# Substitutions in an antibody Fv against the CS domain of cytochrome b5 reductase 4

The starting design was an antibody Fv lying across the strands of the CS domain of Xenopus tropicalis cytochrome b5 reductase 4, with VL also covering a loop and a short helix. All structures and effects on binding described here were computed, and none was measured.

Target: ESHPWYDWFQTESLVTVAVYTKMKNVCSELVIVDHLENVLRGEIIIGDYSYLLHSELSHPVQKDIEVKVSATAGKIEIKMKKKEPVSWKSLG

Starting design: VH: QVQLQESGAGLVKPSETLSLTCGVAGGSISNYYLSWIRQPPGKGLEWIGEIREYGITFYNPSLKSRVTISVDTSKSQFSLKLSSVTAADTAVYYCARGSDDDGSDDILAYWGQGTLVTVSS VL: DIQMTQSPSILSASVGDRVTITCRASQSIYLLLAWYQQKPGKAPTLVIYDVDNLASGVPSRFSGTESGTEFTLTISSLQPDDFATYYCQQIFSKSKTFGQGTKLEIK

Here is the predicted structure of the unmutated complex.
């Protein structure tokens, strides 16, 4: 039994949150991500359980979020475009 | 179908900069992870670094101060510069591109044939 | 850096043998482990990605498993084309380290 782990990184215009799981073949339809300008909220549904991600973001992001699922790797990437091209000192 | 080809000088003098270019044919370089790997003669593989979309780079910490990887999408090329070389940098250098598959983008799915770079005075 | 320790360094085997190569990570790398095959004078080629997924064109005699931080590559019935050097690579951290390699040679 392993808990999801996350890391993050950025460019001038983009913030990416990477979520790592040991669940093979995570289905993209079972990954639900939503946000307000300053809050990232994600839910990863695995069988009868869900894992909740909640982060108060350091800076605002644009409304549209790109989610990429690497199914065989159990890896989910959440890509958020920055509203302002500032360097973040932390995710939240 | 996707083919990668390394090019550049095969001989570099100590303290100078090693410079290689990888040309990509039969496929795109946009939105893929593009990597450099080296192998000293008779030794194992050493990951040098990668460049991702939006210019994100990650480098091997032992080389980070000397390495620059860049991309030129208009020429379908990406490059490696390694400064202040010594004999320890003599190796076969490979370029590689990430996968189209459902796995991680970090997977080195396509490799160039490799080019030997010798550091000698 | 995450260290990847392969064993054995050299493996001698005969055609038809079942062989197992092991790679141990110095910390958890989740499922982010690939295996590569390299023949002398050639570039490496991808064999297995994400622990147990066969790359395109790789025969079904190749398989992979994991238990915690220990990863294995198994060839169920060794063929002449399989004599090569094998490398594991973790692709979890920002620095994607390789194992030191296992040379599989004819007995």
């Amino acid at each position: 039994e392993s808990h999801p782990w996350y890391d993050w990184f950025q460019t001038e215009s983009l913030v990416t949150v990477a979520v790592y799981t040991k669940m093979k073949n995570v289905c993209s339809e079972l990954v639900i991500v939503d946000h307000l300008e300053n809050v990232l909220r994600g839910e990863i549904i695995i069988g009868d359980y869900s894992y909740l991600l909640h982060s108060e973001l350091s800076h605002p992001v644009q409304k549209d979020i790109e989610v990429k699922v690497s199914a065989t790797a159990g890896k989910i990437e959440i890509k958020m475009k920055k509203k302002e091209p500032v360097s973040w000192k932390s995710l939240g | 179908q996707v083919q990668l080809q390394e090019s550049g000088a095969g001989l570099v003098k100590p303290s100078e900069t090693l410079s290689l270019t990888c040309g990509v044919a039969g496929g795109s370089i946009s939105n893929y992870y593009l990597s450099w790997i080296r192998q000293p003669p008779g030794k194992g593989l050493e990951w040098i670094g990668e460049i991702r979309e939006y210019g994100i780079t990650f480098y091997n910490p032992s080389l980070k101060s000397r390495v620059t990887i860049s991309v030129d999408t208009s020429k379908s090329q990406f490059s490696l510069k390694l400064s202040s070389v010594t004999a320890a940098d003599t190796a076969v250098y490979y370029c590689a591109r990430g996968s189209d598959d459902d796995g991680s983008d970090d997977i080195l799915a396509y490799w160039g044939q490799g080019t030997l770079v010798t550091v000698s005075s | 850096d995450i260290q990847m320790t392969q064993s054995p360094s050299i493996l001698s085997a005969s055609v038809g043998d079942r062989v197992t190569i092991t790679c141990r990570a110095s910390q958890s790398i989740y499922l982010l482990l690939a295996w590569y095959q390299q023949k002398p004078g050639k570039a490496p080629t991808l064999v297995i990605y994400d622990v147990d997924n066969l790359a395109s064109g790789v025969p079904s005699r190749f398989s992979g498993t994991e238990s915690g931080t220990e990863f294995t590559l198994t060839i169920s019935s060794l063929q002449p084309d399989d004599f090569a050097t094998y490398y594991c690579q973790q692709i979890f951290s920002k620095s994607k380290t390789f194992g030191q390699g296992t040379k599989l040679e004819i007995k």

Numbering runs sequentially along each chain, without an antibody numbering scheme. VL Y30 and F92 rested on the target's aromatic pair W5 and Y20, while VL D50 and its neighbors enclosed target T72 and A73 in the helix. VH I56 and F58 covered target F9. Salt bridges joined VH E53, D105 and D106 to target K79, K68 and K75, respectively, VL D52 to target K24, and VL K94 to target D7. This design was the first reference, and each variant was compared with the reference then standing.

## Variant 1: VH R52->W / VH S104->L / VL D52->W

With tryptophans at VH 52 and VL 52 and leucine at VH 104, computed binding went down sharply. VH R52 had only grazed target F9, and VH S104 had brushed target S70, A73 and K75, but VL D52 had paired with target K24. The variant could not be placed reliably, so its contacts were unknown. The lost charge pair or the added bulk may have been responsible.

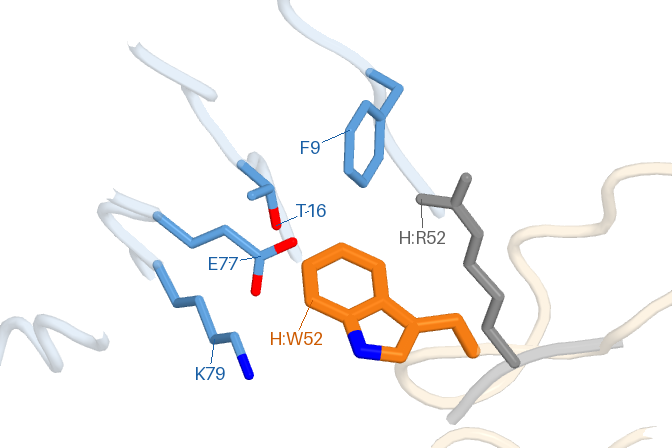
VH R52->W is shown near target F9, T16, E77 and K79, with the old side chain gray, the new one orange and target residues blue. Here and below, any dashes link polar atoms that lie close in one sampled model; the text follows the consensus of the predictions, so the two can differ.

## Variant 2: VH G103->S

VH G103->S left predicted binding essentially unchanged. This CDR-H3 position hydrogen-bonded to target S70 through its backbone, which serine could do as readily as glycine. Elsewhere, the VL G68 backbone gained a bond to target K22, while VH D102 lost its bond to target A71 and VL Y49 left target T72. The glycine was kept.

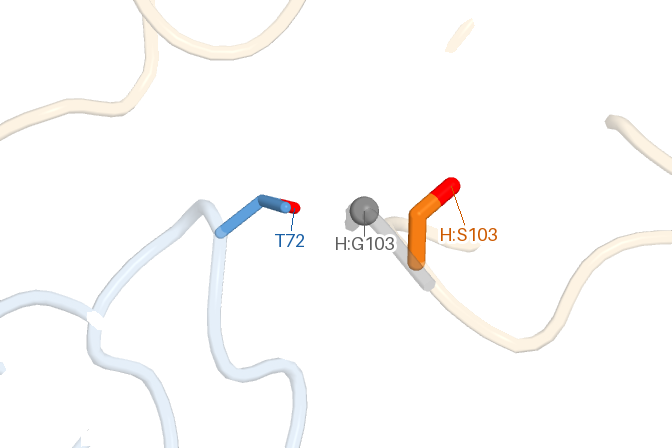
VH G103->S is shown beside target T72.

## Variant 3: VH D102->V

Predicted binding was probably weaker with VH D102->V, and the reference stayed. The aspartate had made a backbone-to-backbone hydrogen bond with target A71, whereas valine found no lasting contact. VH G103 also lost its bond to target S70, although VH S104 gained one to target K75. Valine has the same backbone groups, so its branched side chain may have acted by changing the shape of CDR-H3.

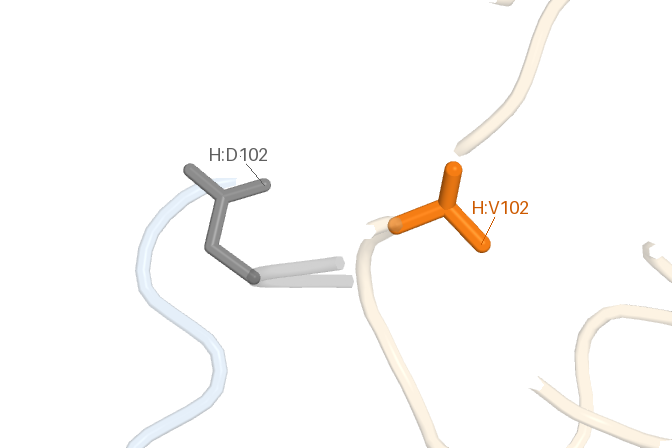
VH D102->V is shown with the old binder superimposed on the new pose and no target residue near enough to draw.

## Variant 4: VH S104->Q / VL L31->E / VL D52->Q

Glutamines at VH 104 and VL 52, together with glutamate at VL 31, made the Fv far less likely to bind, by the model. In CDR-L1, L31 had lain against target K22, K24 and A73. Glutamate might seem a natural partner for those lysines, but their long hydrocarbon stems also suit leucine. The VL D52 salt bridge to target K24 was removed at the same time, and no dependable pose emerged to separate these effects.

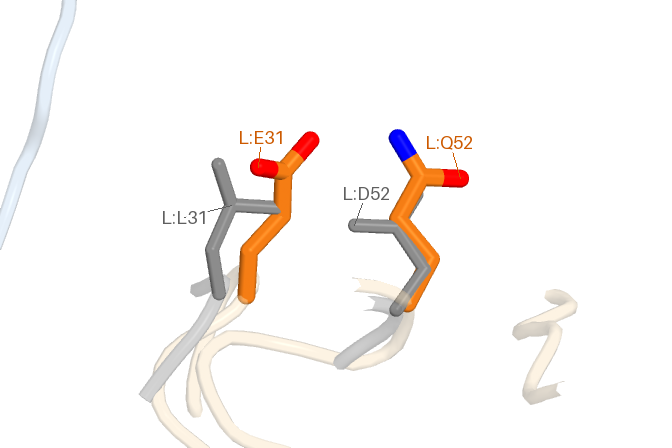
VL L31->E / VL D52->Q are shown with the old binder overlaid on the new pose and no target residue within drawing range.

## Variant 5: VH E53->Y / VH Y54->K / VL K94->N

Predicted binding was greatly reduced by tyrosine at VH 53, lysine at VH 54 and asparagine at VL 94. In CDR-H2, E53 had paired with target K79 and Y54 had leaned on target L14, while VL K94 had paired with target D7. The new arrangement was too uncertain to read. Removing salt bridges from both chains while adding a lysine near a lysine-rich surface was a plausible cause.

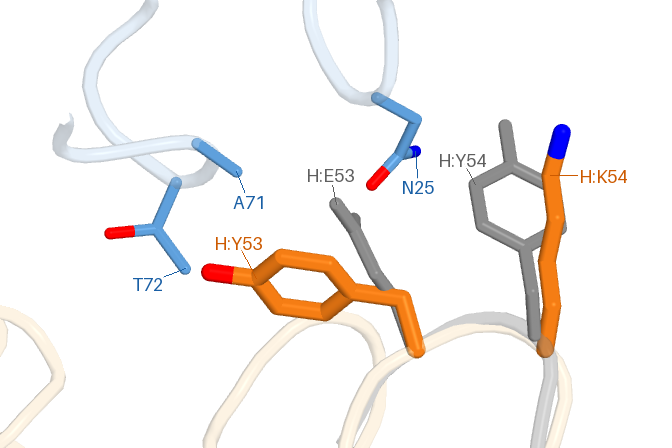
VH E53->Y / VH Y54->K are shown with target N25, A71 and T72, the old binder laid over the new pose.

## Variant 6: VH D102->Y / VL D50->L / VL D52->W

Exchanging these aspartates for tyrosine, leucine and tryptophan sent computed binding steeply down. VL D50, in CDR-L2, had hydrogen-bonded to target T72, nestled against T72 and A73, and reached target K24 through its backbone. VL D52 had held the same lysine, and VH D102 the backbone of target A71. No trustworthy pose remained. Larger, more hydrophobic side chains presumably fitted this polar network poorly, though none could be blamed individually.

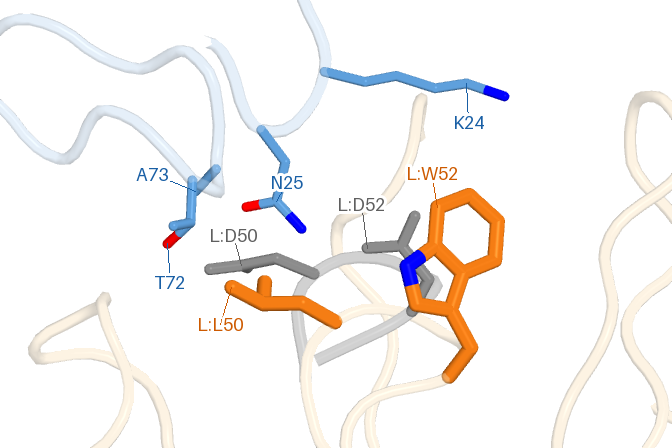
VL D50->L / VL D52->W are shown with target K24, N25, T72 and A73.

## Variant 7: VL K94->N

With VL K94->N alone, the Fv was predicted to bind more weakly. The CDR-L3 lysine had formed a salt bridge with target D7, and the shorter, neutral asparagine left the complex without a well-defined pose. This isolated one substitution from variant 5 and suggested that the position needed reach, positive charge or both.

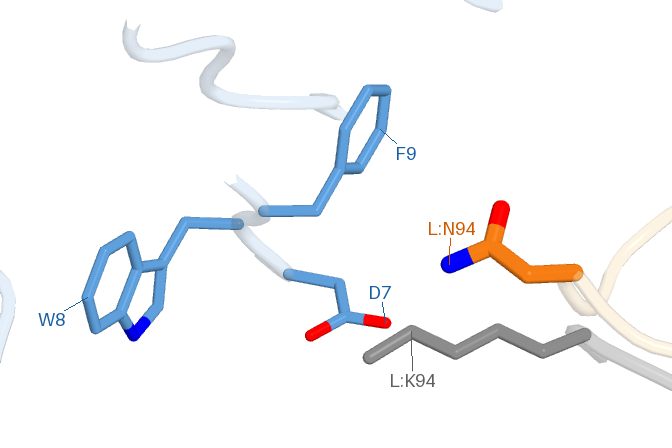
VL K94->N is shown with target D7, W8 and F9.

## Variant 8: VH E53->D

Shortening VH E53 to aspartate made no real difference to predicted binding. The salt bridge to target K79 survived, although the carboxylate now sat near the like charge of target E66. VL L32 gained contact with target K75, while VH I56 slipped off target F9 and VL F92 off target W5. Either acid apparently served, and the reference kept glutamate.

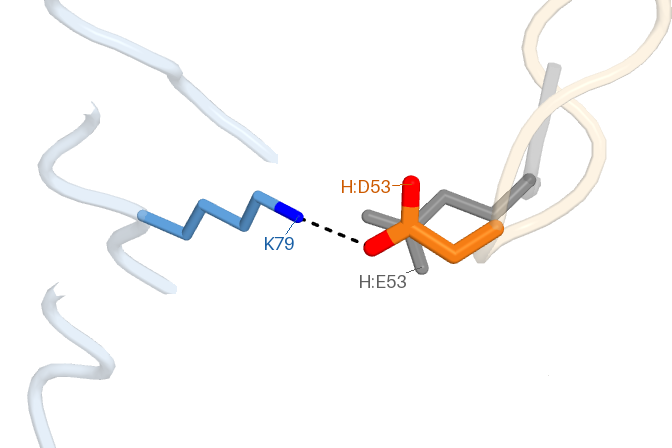
VH E53->D is shown beside target K79.

## Variant 9: VL F92->L

VL F92->L slightly improved predicted binding and became the reference. The CDR-L3 phenylalanine had touched target W5 and Y20, whereas leucine reached only Y20. The VH G103 bond to target S70 and the VL Y30 contact with target T21 also disappeared. These losses did not explain the small gain.

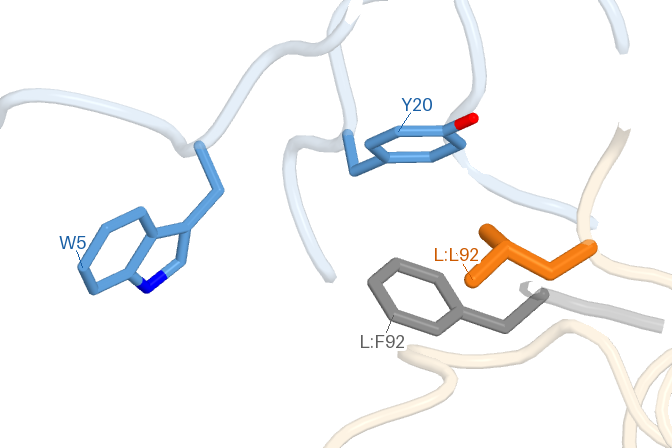
VL F92->L is shown with target W5 and Y20.

## Variant 10: VL K94->R

Computed binding stayed about level with VL K94->R, which was not carried forward. In the current reference, the lysine paired with target D7, hydrogen-bonded to the W8 backbone and lay against F9. Arginine kept the W8 and F9 contacts without the salt bridge. A new salt bridge between VH E53 and target K68 may have offset that loss.

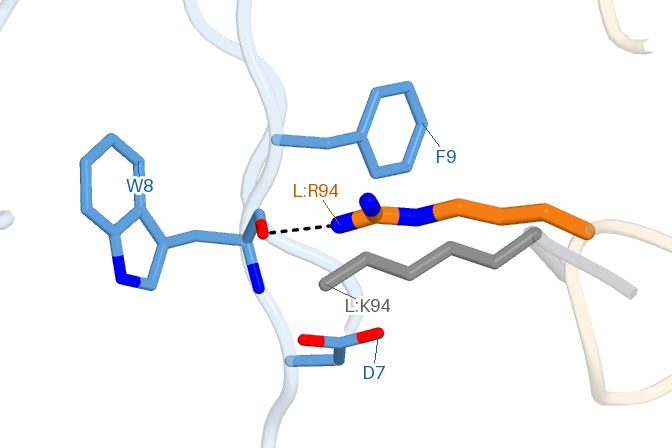
VL K94->R is shown with target D7, W8 and F9.

## Variant 11: VL L32->Q / VL L92->F / VL K94->R

With glutamine at VL 32, phenylalanine restored at VL 92 and arginine at VL 94, the Fv was predicted to bind slightly more tightly, and it became the reference. VL Q32 preserved leucine's contact with target Y20 and added a hydrogen bond to the target A73 backbone, which a leucine side chain cannot make. VL F92 again reached target W5, and VL R94 held target D7 and the W8 backbone, though not F9. VL Y30 also gained contact with target T21 and a bond to the target H3 backbone. The glutamine's bond may have helped, but the gain belonged to the combination.

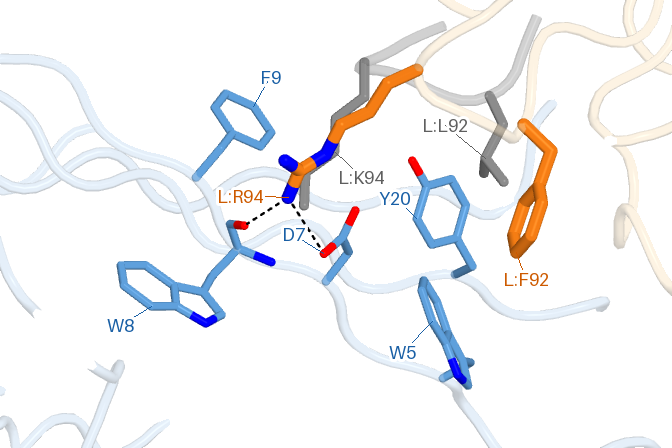
VL K94->R / VL L92->F are shown with target W5, D7, W8, F9 and Y20.

## Variant 12: VH G103->E

Computed binding went up with VH G103->E, making this the new reference. The glycine backbone had by now been bonding to target T72, yet glutamate merely skimmed target S70 through A73. Elsewhere, VH E53 settled against target K79, while VH Y33 lost a bond to target E77. An extra acid might have suited this lysine-rich face, but no direct contact accounted for the improvement.

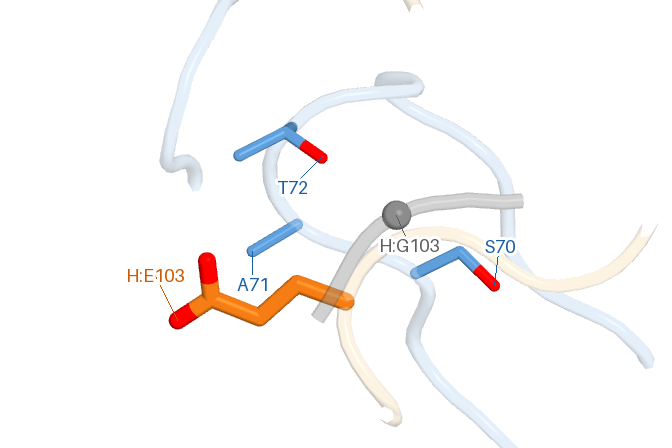
VH G103->E is shown with target S70, A71 and T72.

## Variant 13: VH R52->E / VL Q32->L / VL F92->L

Predicted binding was far weaker with glutamate at VH 52 and leucines at VL 32 and 92. In the reference, VH R52 formed a salt bridge with target E77 despite lying near target K75 and K79. VL Q32 bonded to the target A73 backbone, and VL F92 covered target W5 and Y20. The variant had no reliable placement. Both leucines had been tolerated together in variant 9, so suspicion fell on the charge reversal beside target E77, although it was never tested alone.

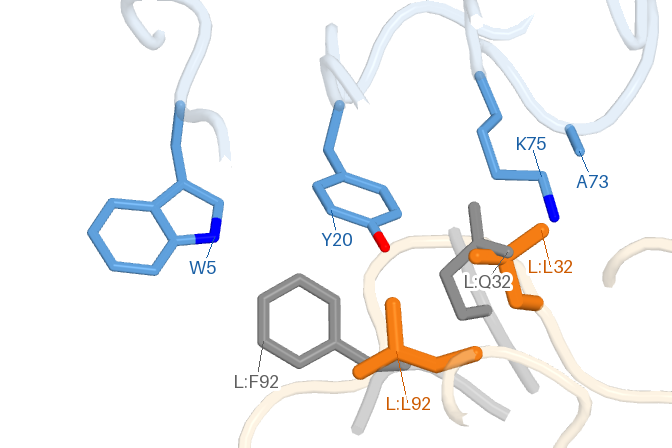
VL Q32->L / VL F92->L are shown with target W5, Y20, A73 and K75.

## Variant 14: VH S104->N

VH S104->N reduced predicted binding and was not kept. Serine had scarcely met target T72, whereas asparagine pressed against target A73 and hydrogen-bonded to K75. However, VH R52 lost its salt bridge with target E77, along with its proximity to the target lysines. The local gains may therefore have come at the cost of a shift at CDR-H2.

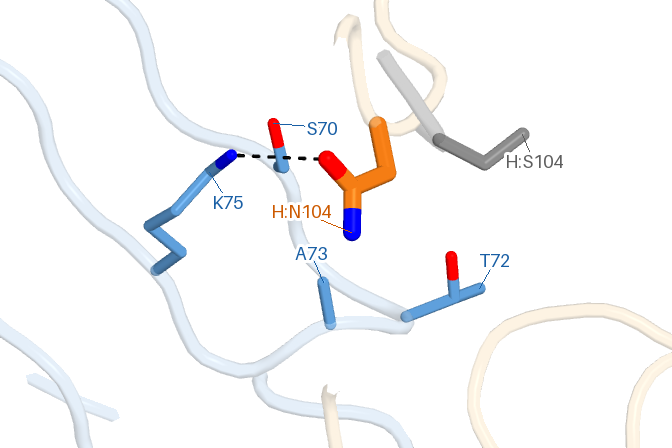
VH S104->N is shown with target S70, T72, A73 and K75.

## The final design

Variant 12 was the best overall. It differed from the start by VH G103->E / VL L32->Q / VL K94->R, and its predicted binding was far stronger, with moderate confidence in the modelled interface.

Final design: VH: QVQLQESGAGLVKPSETLSLTCGVAGGSISNYYLSWIRQPPGKGLEWIGEIREYGITFYNPSLKSRVTISVDTSKSQFSLKLSSVTAADTAVYYCARGSDDDESDDILAYWGQGTLVTVSS VL: DIQMTQSPSILSASVGDRVTITCRASQSIYLQLAWYQQKPGKAPTLVIYDVDNLASGVPSRFSGTESGTEFTLTISSLQPDDFATYYCQQIFSRSKTFGQGTKLEIK

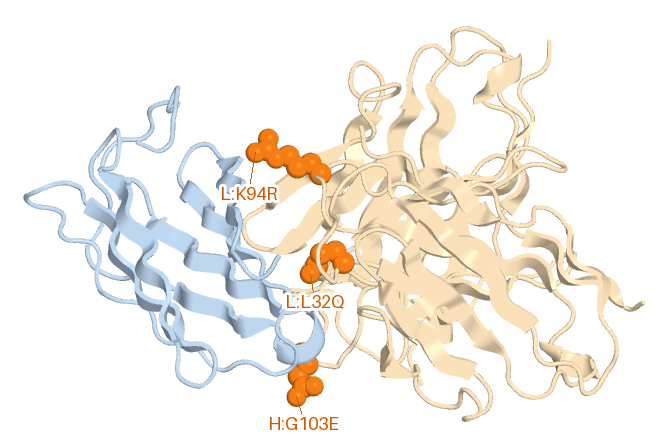
The whole final complex is shown with the target pale blue, the binder pale orange and the side chains that differ from the start as orange spheres.

## What this target wanted from a binder

The predictions favored acids facing the target's lysines: VL D52 at K24, VH D105 at K68, VH D106 at K75, and either acid at VH 53 for K79. They also favored long, basic side chains opposite its acids, with lysine or arginine at VL 94 for D7 and arginine at VH 52 for E77.

Aromatic and aliphatic side chains carried the modelled packing, with VL Y30 and phenylalanine or leucine at VL 92 on target Y20, VL L31 along target K22 and K24, VH Y54 on target L14, and VH I56 and F58 on target F9. Around the target helix, the favored design offered hydrogen bonds from VL Q32 and D50, with glutamate at VH 103 and a small serine at VH 104.

The predictions argued against asparagine at VL 94 or VH 104, and probably against valine at VH 102. The largest predicted losses all came from combinations that removed a salt-bridging residue, so the model favored keeping those charge pairs while varying the positions around them.